# Reshaping a minibinder against a Neisseria phage-associated protein

The target is a phage-associated protein from Neisseria, or possibly one domain of it: MKFPTHLLRPHYAVLLGLPDNASLTIPLHPFKWHEDYDEEETEIRLDSIRLPSLQPEDLIGRTFRFPLNDAAATRTTPYIDGSIYLDNVHHPIDIESLTFQANADGSVSVTIKGVYRFECEGLEDYVDTPFTLTTTVGFTEPDEG

The starting design is a helical minibinder of 75 residues: MSEEEAAEVIRRLREIKDKDAVGSLDLYLLEEVVRMGNEEAYEVTQDLFDNSTHRYIRRRALSLINIYEQRFLNQ

Computed backbone of the complex, before any changes:
Amino acid sequence: MKFPTHLLRPHYAVLLGLPDNASLTIPLHPFKWHEDYDEEETEIRLDSIRLPSLQPEDLIGRTFRFPLNDAAATRTTPYIDGSIYLDNVHHPIDIESLTFQANADGSVSVTIKGVYRFECEGLEDYVDTPFTLTTTVGFTEPDEG
Amino acid sequence: MSEEEAAEVIRRLREIKDKDAVGSLDLYLLEEVVRMGNEEAYEVTQDLFDNSTHRYIRRRALSLINIYEQRFLNQ
Repeated sequence: MKFPTHLLRPHYAVLLGLPDNASLTIPLHPFKWHEDYDEEETEIRLDSIRLPSLQPEDLIGRTFRFPLNDAAATRTTPYIDGSIYLDNVHHPIDIESLTFQANADGSVSVTIKGVYRFECEGLEDYVDTPFTLTTTVGFTEPDEG
Repeated sequence: MSEEEAAEVIRRLREIKDKDAVGSLDLYLLEEVVRMGNEEAYEVTQDLFDNSTHRYIRRRALSLINIYEQRFLNQ
């Protein structure tokens, strides 16, 4: 069955780290995905992102692409180590692309295209599910420590 | 985490014979120890990358290898 991915709503995103090893953290708005479970508060994490720069002006207007089905990770393969934490398990996410755009108000948006790999660790009977997700992205830690 | 907690994470991971049976929580705890600059964690992570056939365990291990090398061995 398909996971109700409309529930996976990004709050914001933060891109930090080094250009050769950046991380994008995406807290989600709280949601309830199973009637027997309490409301979930979780996030999507994308690690090992290789970008030419973390300066917003170098990212805006560009799309960065990554292999979806990397049969063997190597030190030179441009992959993203993505995951979503659900039901006490980190479920893998494969990322196809990241697109950065400037908004009229001066903020920056990222559009993320990929596949939730729910079959890997097993999340009920949910199948792997393609997705596109857009949210604002900050380049400094938020005020929470 | 404390040095004692880090040693426990490493000890547990070293006891796992089937490297494809490493759990996702153990991998995320290993990340914390790797970020501390613990050389034994780096060695355990390299062993996972070399000996696992599970593509997501290998991908996670390679991420941690890159973190350690970039922060503590690189420059």

The site spans several strands and their neighboring loops. Binder helix 4 runs across the target's acidic D47, D81 and D94, past Y79 and toward L18 and N21, with the basic R50 and R75 nearby. Helix 2 lies beside the target's R45, S83 and H90. All structures and outcomes here are computed predictions, and none has been checked by experiment.

Each step makes one or more replacements in the baseline, the best design up to that point.

## 1. R60K+L62N+S63Q+N66S

The binder with R60K+L62N+S63Q+N66S should bind far less avidly than the baseline. In the baseline's helix 4, R60 pairs with target D47 and D81, L62 nestles against target A73, T74, R75 and Y79, and S63 hydrogen-bonds to target S48, Y79 and D81. N66 is peripheral. The variant cannot be placed reliably. A polar residue at 62 and a longer one at 63 are plausible culprits, but neither is isolated.

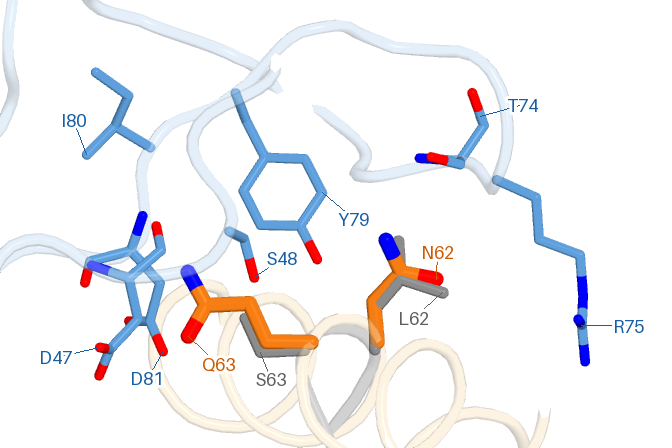
S63Q and L62N laid onto the earlier pose, with old side chains gray, new ones orange and target residues, including R75, Y79 and D81, blue. The close-ups each come from a single predicted structure, whose polar contacts are dashed; the discussion ignores those that don't recur across predictions.

## 2. Y28F+H54Y

The Y28F+H54Y variant is predicted to be a far worse binder than the baseline. Binder Y28, on helix 2, rests on target H90 and hydrogen-bonds to target S83, while the binder's loop residue H54 only grazes target C120. No dependable pose emerges, so either the missing hydroxyl at 28 or the larger ring at 54 could be responsible.

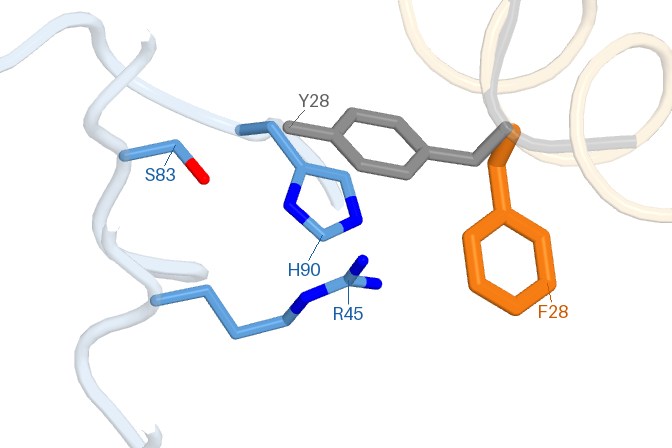
Y28F laid onto the earlier pose, beside target R45, S83 and H90.

## 3. E31G+S63K+E69W+Q70L

With E31G+S63K+E69W+Q70L, the modelled interface binds far worse. These replacements remove the side chains that link binder E31 to target R45, E69 to target R75, Q70 to target N21, and S63 to its polar partners. Glycine may also loosen helix 2. The variant's placement is uncertain, and the blame cannot be divided.

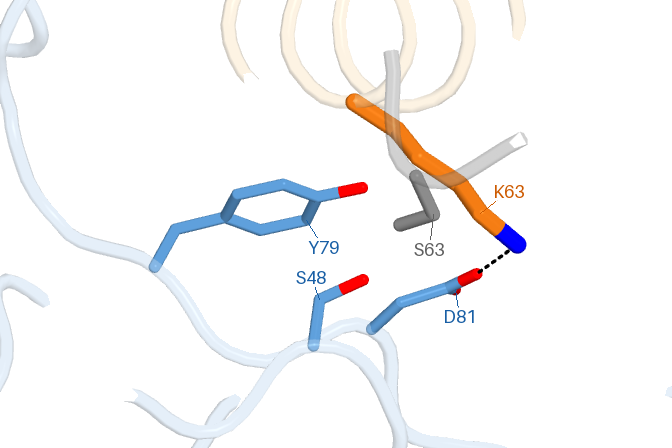
S63K with target S48, Y79 and D81.

## 4. R58Y

R58Y is likely a setback. Binder R58, on helix 4, only brushes target A73, yet the tyrosine variant has no convincing pose. The contacts do not explain this, though losing a positive charge near an acidic site might contribute.

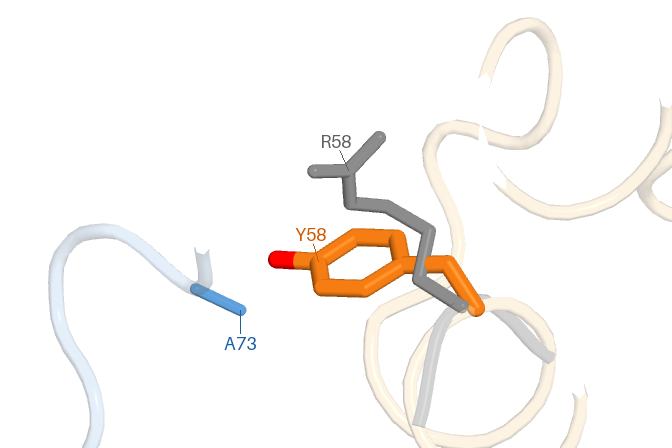
R58Y beside target A73.

## 5. S63A

For S63A, predicted binding is lower. Alanine suits a helix and adds no bulk, but it lacks the hydroxyl that binder S63 offers to target S48, Y79 and D81. Although the new pose is unresolved, this single replacement suggests that smallness is not enough here and that the hydroxyl matters.

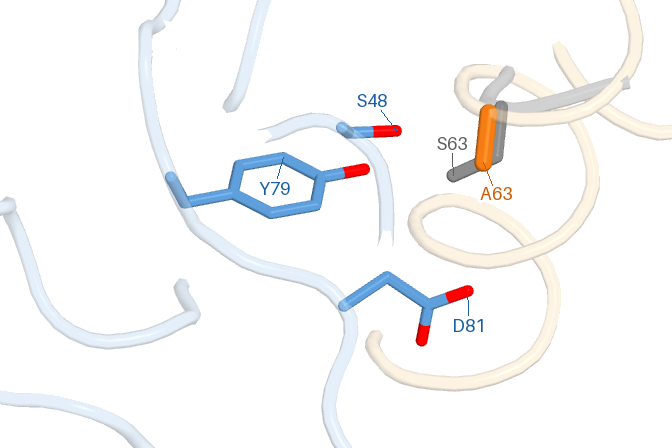
S63A with target S48, Y79 and D81.

## 6. E31D

The binder with E31D should bind about as avidly as the baseline. The shorter acid on helix 2 still bridges to target R45 and no longer sits close to the like-charged target D47. That relief brings no evident gain, and either acid seems adequate. The baseline keeps E31.

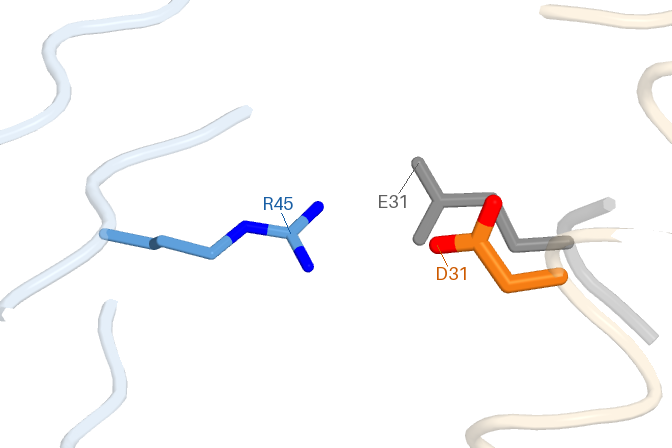
E31D beside target R45.

## 7. S24N+N66D

The S24N+N66D variant is predicted to be a better binder than the baseline. Both original residues make only glancing contacts. On helix 2, N24 now lies against target V89 and H90, and its amide reaches the H90 backbone with a hydrogen bond. On helix 4, D66 forms a salt bridge with target R50 and a hydrogen bond with target Y79. Either could supply the gain, and both enter the baseline.

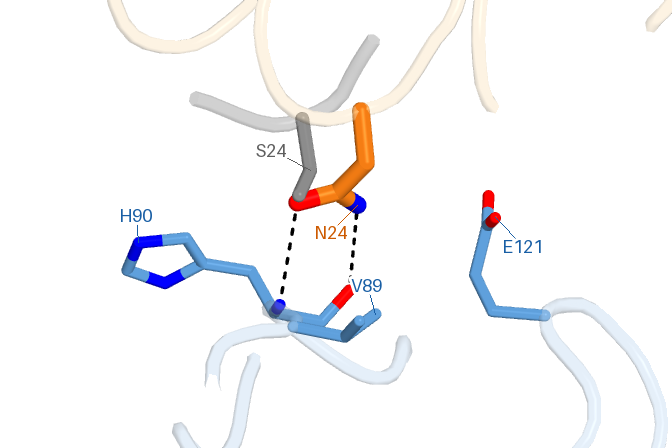
S24N with target V89, H90 and E121.

## 8. Y28V+H54R+L62R+I67V

With Y28V+H54R+L62R+I67V, the computed interface binds far worse. Binder H54 and I67 are marginal to the site, but Y28V removes the ring that meets target H90, and L62R puts a positive charge where leucine rests against target R75 and Y79. Lost packing and repulsion are reasonable guesses, with no trustworthy pose to confirm them.

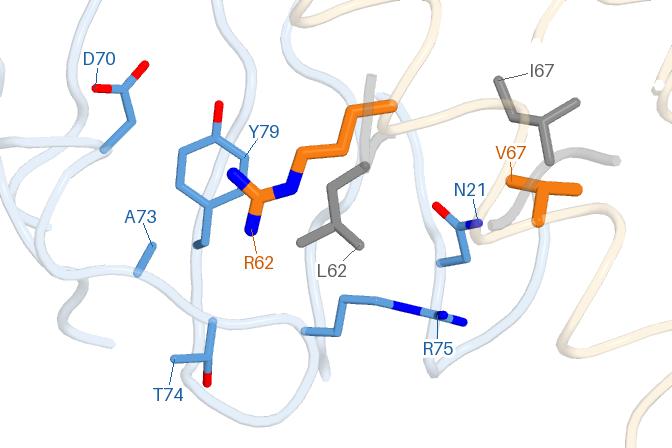
L62R and I67V near target N21, R75 and Y79.

## 9. R55I+R58F

R55I+R58F is likely a large setback. Binder R55, on helix 4, bridges to target D94 and hydrogen-bonds to the backbone of target L68 and D70, which isoleucine's side chain cannot do. R58F repeats the aromatic swap that fared poorly in step 4. The variant finds no settled position, and both replacements may contribute.

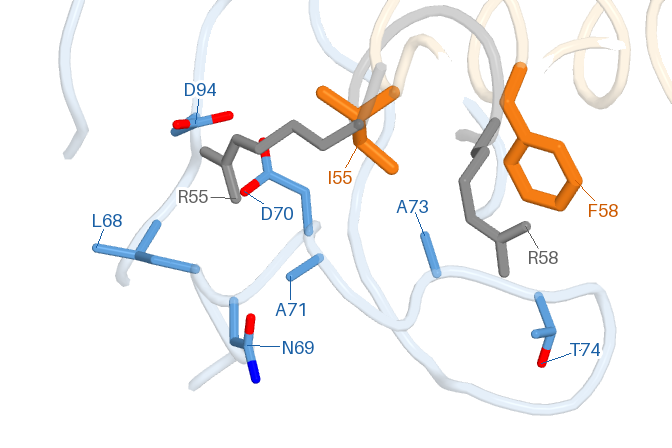
R55I and R58F near target L68, D70, A73 and D94.

## 10. Y28Q+H54M+R60H+S63Y

For Y28Q+H54M+R60H+S63Y, predicted binding is much lower. The binder gives up its ring against target H90 and the arginine that pairs with target D47 and D81, and alters the peripheral H54. Tyrosine at 63 may also be too large for the serine's place beside target Y79 and D81. With the pose undetermined, no individual replacement can be judged.

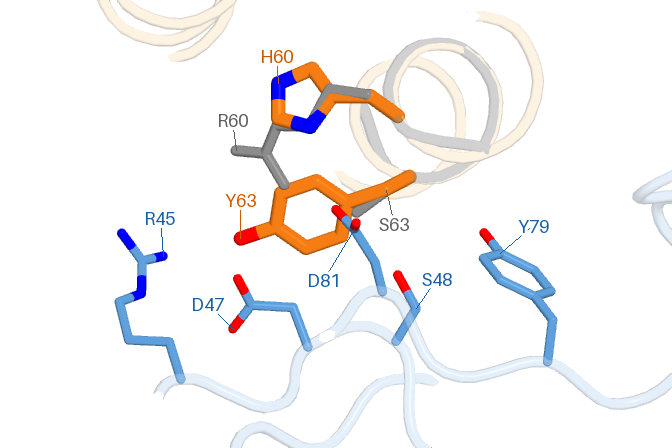
S63Y and R60H laid onto the earlier pose, near target D47, S48, Y79 and D81.

## 11. R71Y

The binder with R71Y should bind far more avidly than the baseline. Binder R71, late in helix 4, has no lasting contact, whereas tyrosine settles against target L18. Covering this hydrophobic side chain with a ring probably extends the interface. Elsewhere, binder Y28 gains contact with target S83, and binder S63 loses its hydrogen bond to target D81. Y71 joins the baseline.

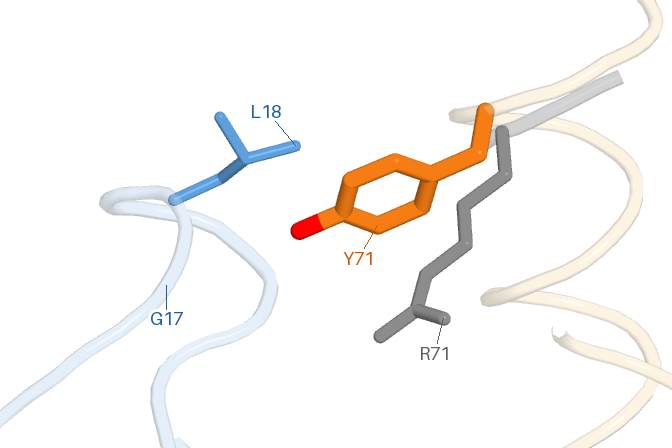
R71Y beside target G17 and L18.

## 12. D66S

The D66S variant is predicted to be a far worse binder than the baseline. By now binder D66 bridges to both target R50 and R75, while serine merely skims target N21. Binder S63 gains hydrogen bonds to target Y79 and D81, but these evidently do not compensate, and binder Y28 slips off target S83. The result argues for a negative charge between the arginines.

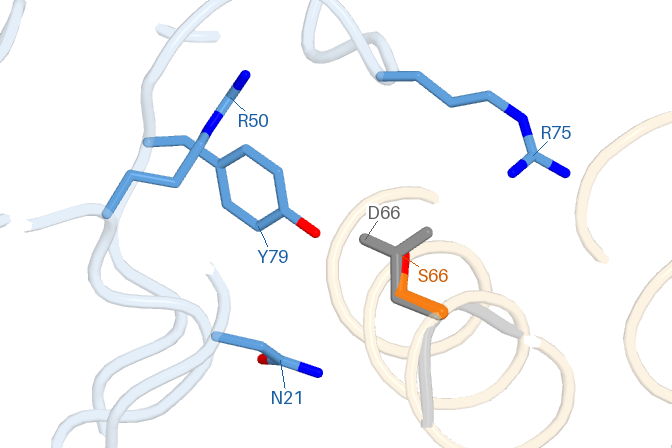
D66S with target N21, R50, R75 and Y79.

## 13. L25R+E31K+I65G+D66L

With L25R+E31K+I65G+D66L, the modelled interface binds far worse, and no clear pose remains. D66L discards the acid just examined, and E31K sets a positive charge opposite target R45. Binder L25 and I65 hardly meet the target, though glycine could weaken helix 4. Losing D66 may be enough, but its share is not separable here.

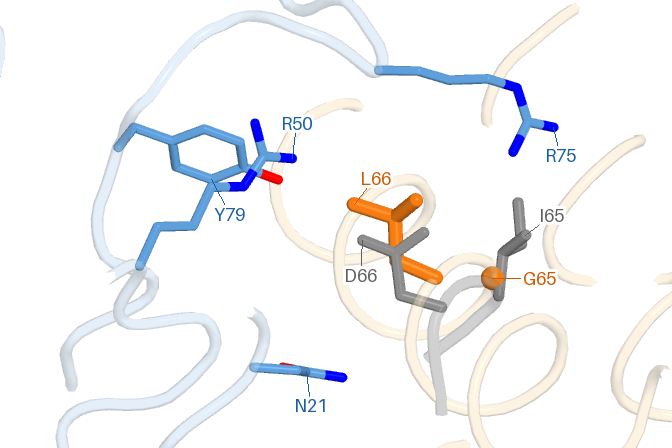
D66L and I65G near target R50, R75 and Y79.

## 14. I67Y

I67Y is likely a wash. Isoleucine and tyrosine alike only graze target N21, so the added ring apparently finds little to cover. Binder S63 regains its hydrogen bond to target D81 without noticeable benefit. The baseline keeps I67.

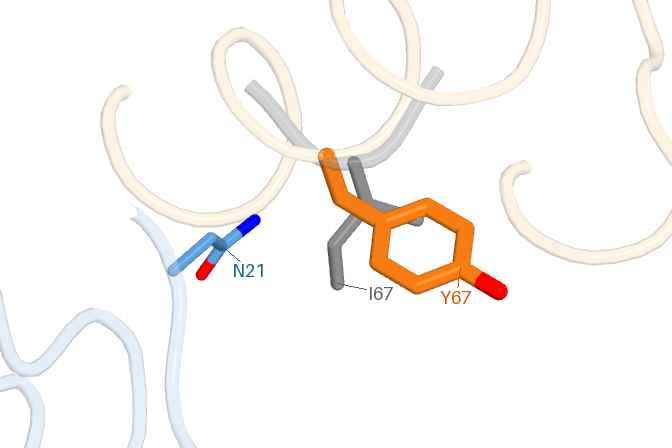
I67Y beside target N21.

## 15. E31P+F49A+R55K+Y56H

For E31P+F49A+R55K+Y56H, predicted binding is much lower. Proline breaks the link to target R45 and may distort helix 2, while F49A, on helix 3, removes a faint contact with target A73. Binder K55 still pairs with target D94. Binder H56 keeps tyrosine's hydrogen bond to D94 and its contact with target P92, but otherwise leans on target R117 instead of D94 and C120. The whole pose shifts and binder R59 rearranges its contacts, so the cause may be distributed.

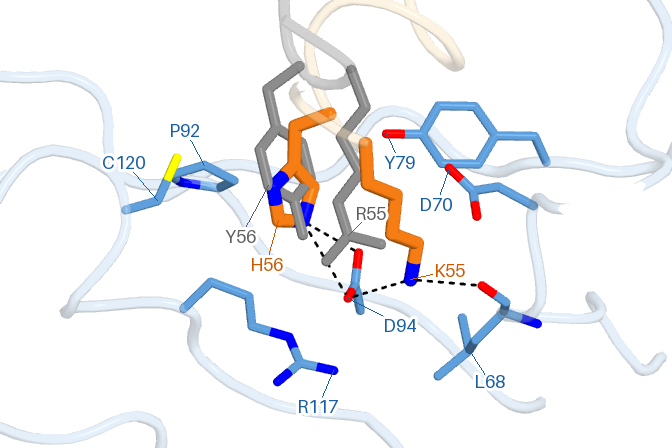
R55K and Y56H near target D70, P92, D94, R117 and C120.

## 16. R55F

The binder with R55F should bind far less avidly than the baseline. Phenylalanine lies against target D70 and A71 and avoids the arginine's like-charge approach to target R117, but it forfeits the salt bridge to target D94. As in step 12, binder Y28 leaves target S83 and binder S63 bonds to target D81. The charge pair seems worth much more than the new packing, consistent with step 9.

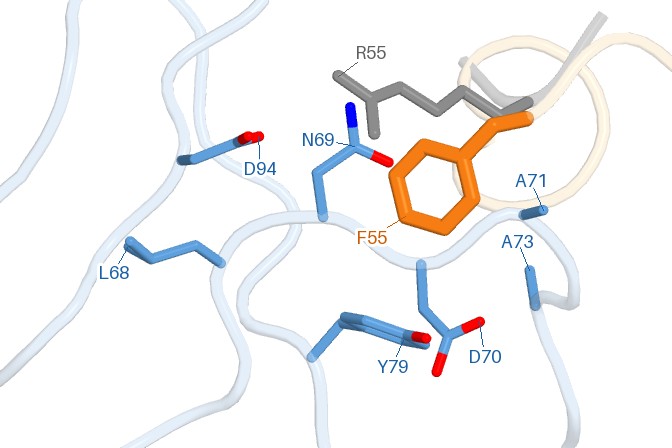
R55F near target D70, A71 and D94.

## 17. R55K+R59N

The R55K+R59N variant is predicted to be a far worse binder than the baseline. Binder K55 preserves the bridge to target D94. Binder R59, however, pairs with target D81 and D94 and hydrogen-bonds to the backbone of target I80, G82 and I93; the short, neutral asparagine retains only contact with target Y79. That loss is the likelier cause, although R55K is never tested alone.

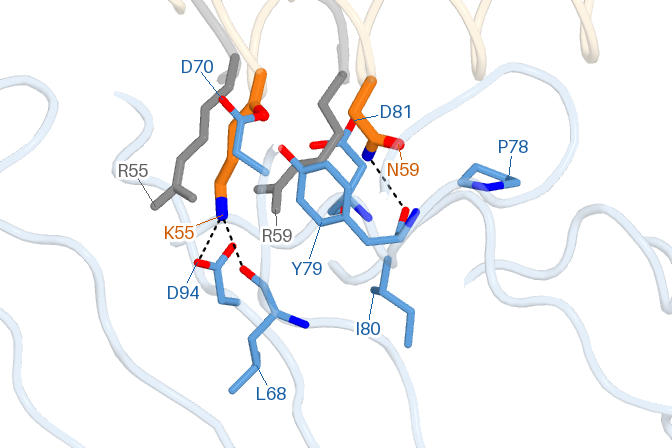
R59N and R55K near target Y79, I80, D81 and D94.

## 18. R60H+I67Y+E69D+Q70A

With R60H+I67Y+E69D+Q70A, the computed interface binds better. Binder H60 gives up the arginine's salt bridges, but sits against target D81, hydrogen-bonds to it and ends the like-charge encounter with target R45. Binder R35 takes over pairing with target D47. Binder D69 keeps the bridge to target R75, A70 touches target N21 without glutamine's hydrogen bond, and Y67 remains peripheral.

Binder L62 and S63 gain hydrogen bonds to target Y79 and D81 respectively, while Y28 loses target S83 and R59 its bond to target I80. I67Y made little difference alone, and the credit cannot be assigned among the rest. R60H, also present in step 10, is evidently tolerated in this company. All four are carried forward.

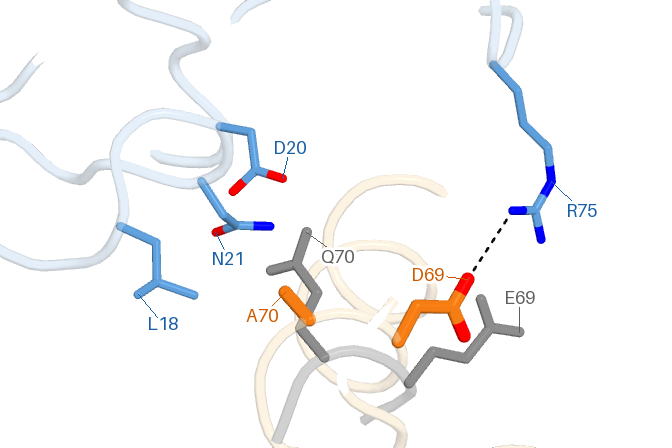
Q70A and E69D near target L18, N21 and R75.

## The resulting design

The best design overall comes from step 18 and carries S24N+R60H+N66D+I67Y+E69D+Q70A+R71Y. It is predicted to bind far better than the start, with a confidently modelled interface.

Its sequence is: MSEEEAAEVIRRLREIKDKDAVGNLDLYLLEEVVRMGNEEAYEVTQDLFDNSTHRYIRRHALSLIDYYDAYFLNQ

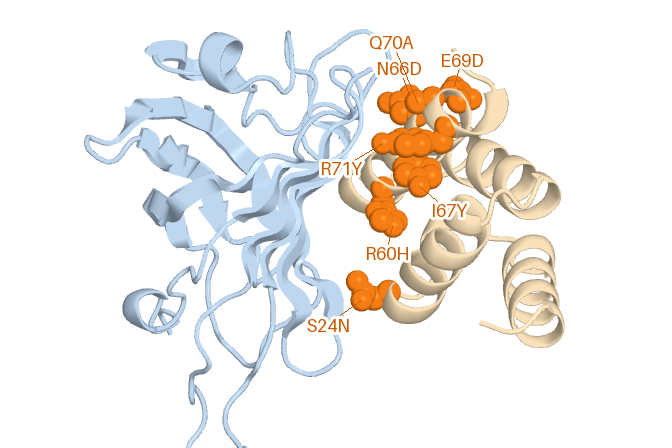
The whole final complex, with the target pale blue, the binder pale orange and side chains that differ from the start as orange spheres.

## What this target wants

The predictions favor a helix 4 whose charges mirror the target's. Binder R55 and R59 serve the acidic patch around target D81 and D94, while D66 and an acid at 69 serve target R50 and R75. Single replacements support the charges at 55 and 66 most directly.

Between these groups, the models favor a small hydroxyl at binder 63, and they accept histidine at 60 beside target D81. Binder Y56 over target P92 and L62 against the target's A73–R75 loop and Y79 provide packing, though neither is varied alone. Tyrosine at binder 71, covering target L18, gives the clearest predicted gain from one replacement. On helix 2, the favored design keeps N24 and Y28 against target H90, with either acid at 31 facing target R45.

The predictions discourage neutralizing binder positions 55, 59 or 66, removing the hydroxyl at 63, or putting an aromatic ring at 58. Bulk at 63 and glycine or proline within the helices also look risky, but appear only in combinations. An added ring is expected to help where it finds a hydrophobic partner without displacing a salt bridge, as at 71.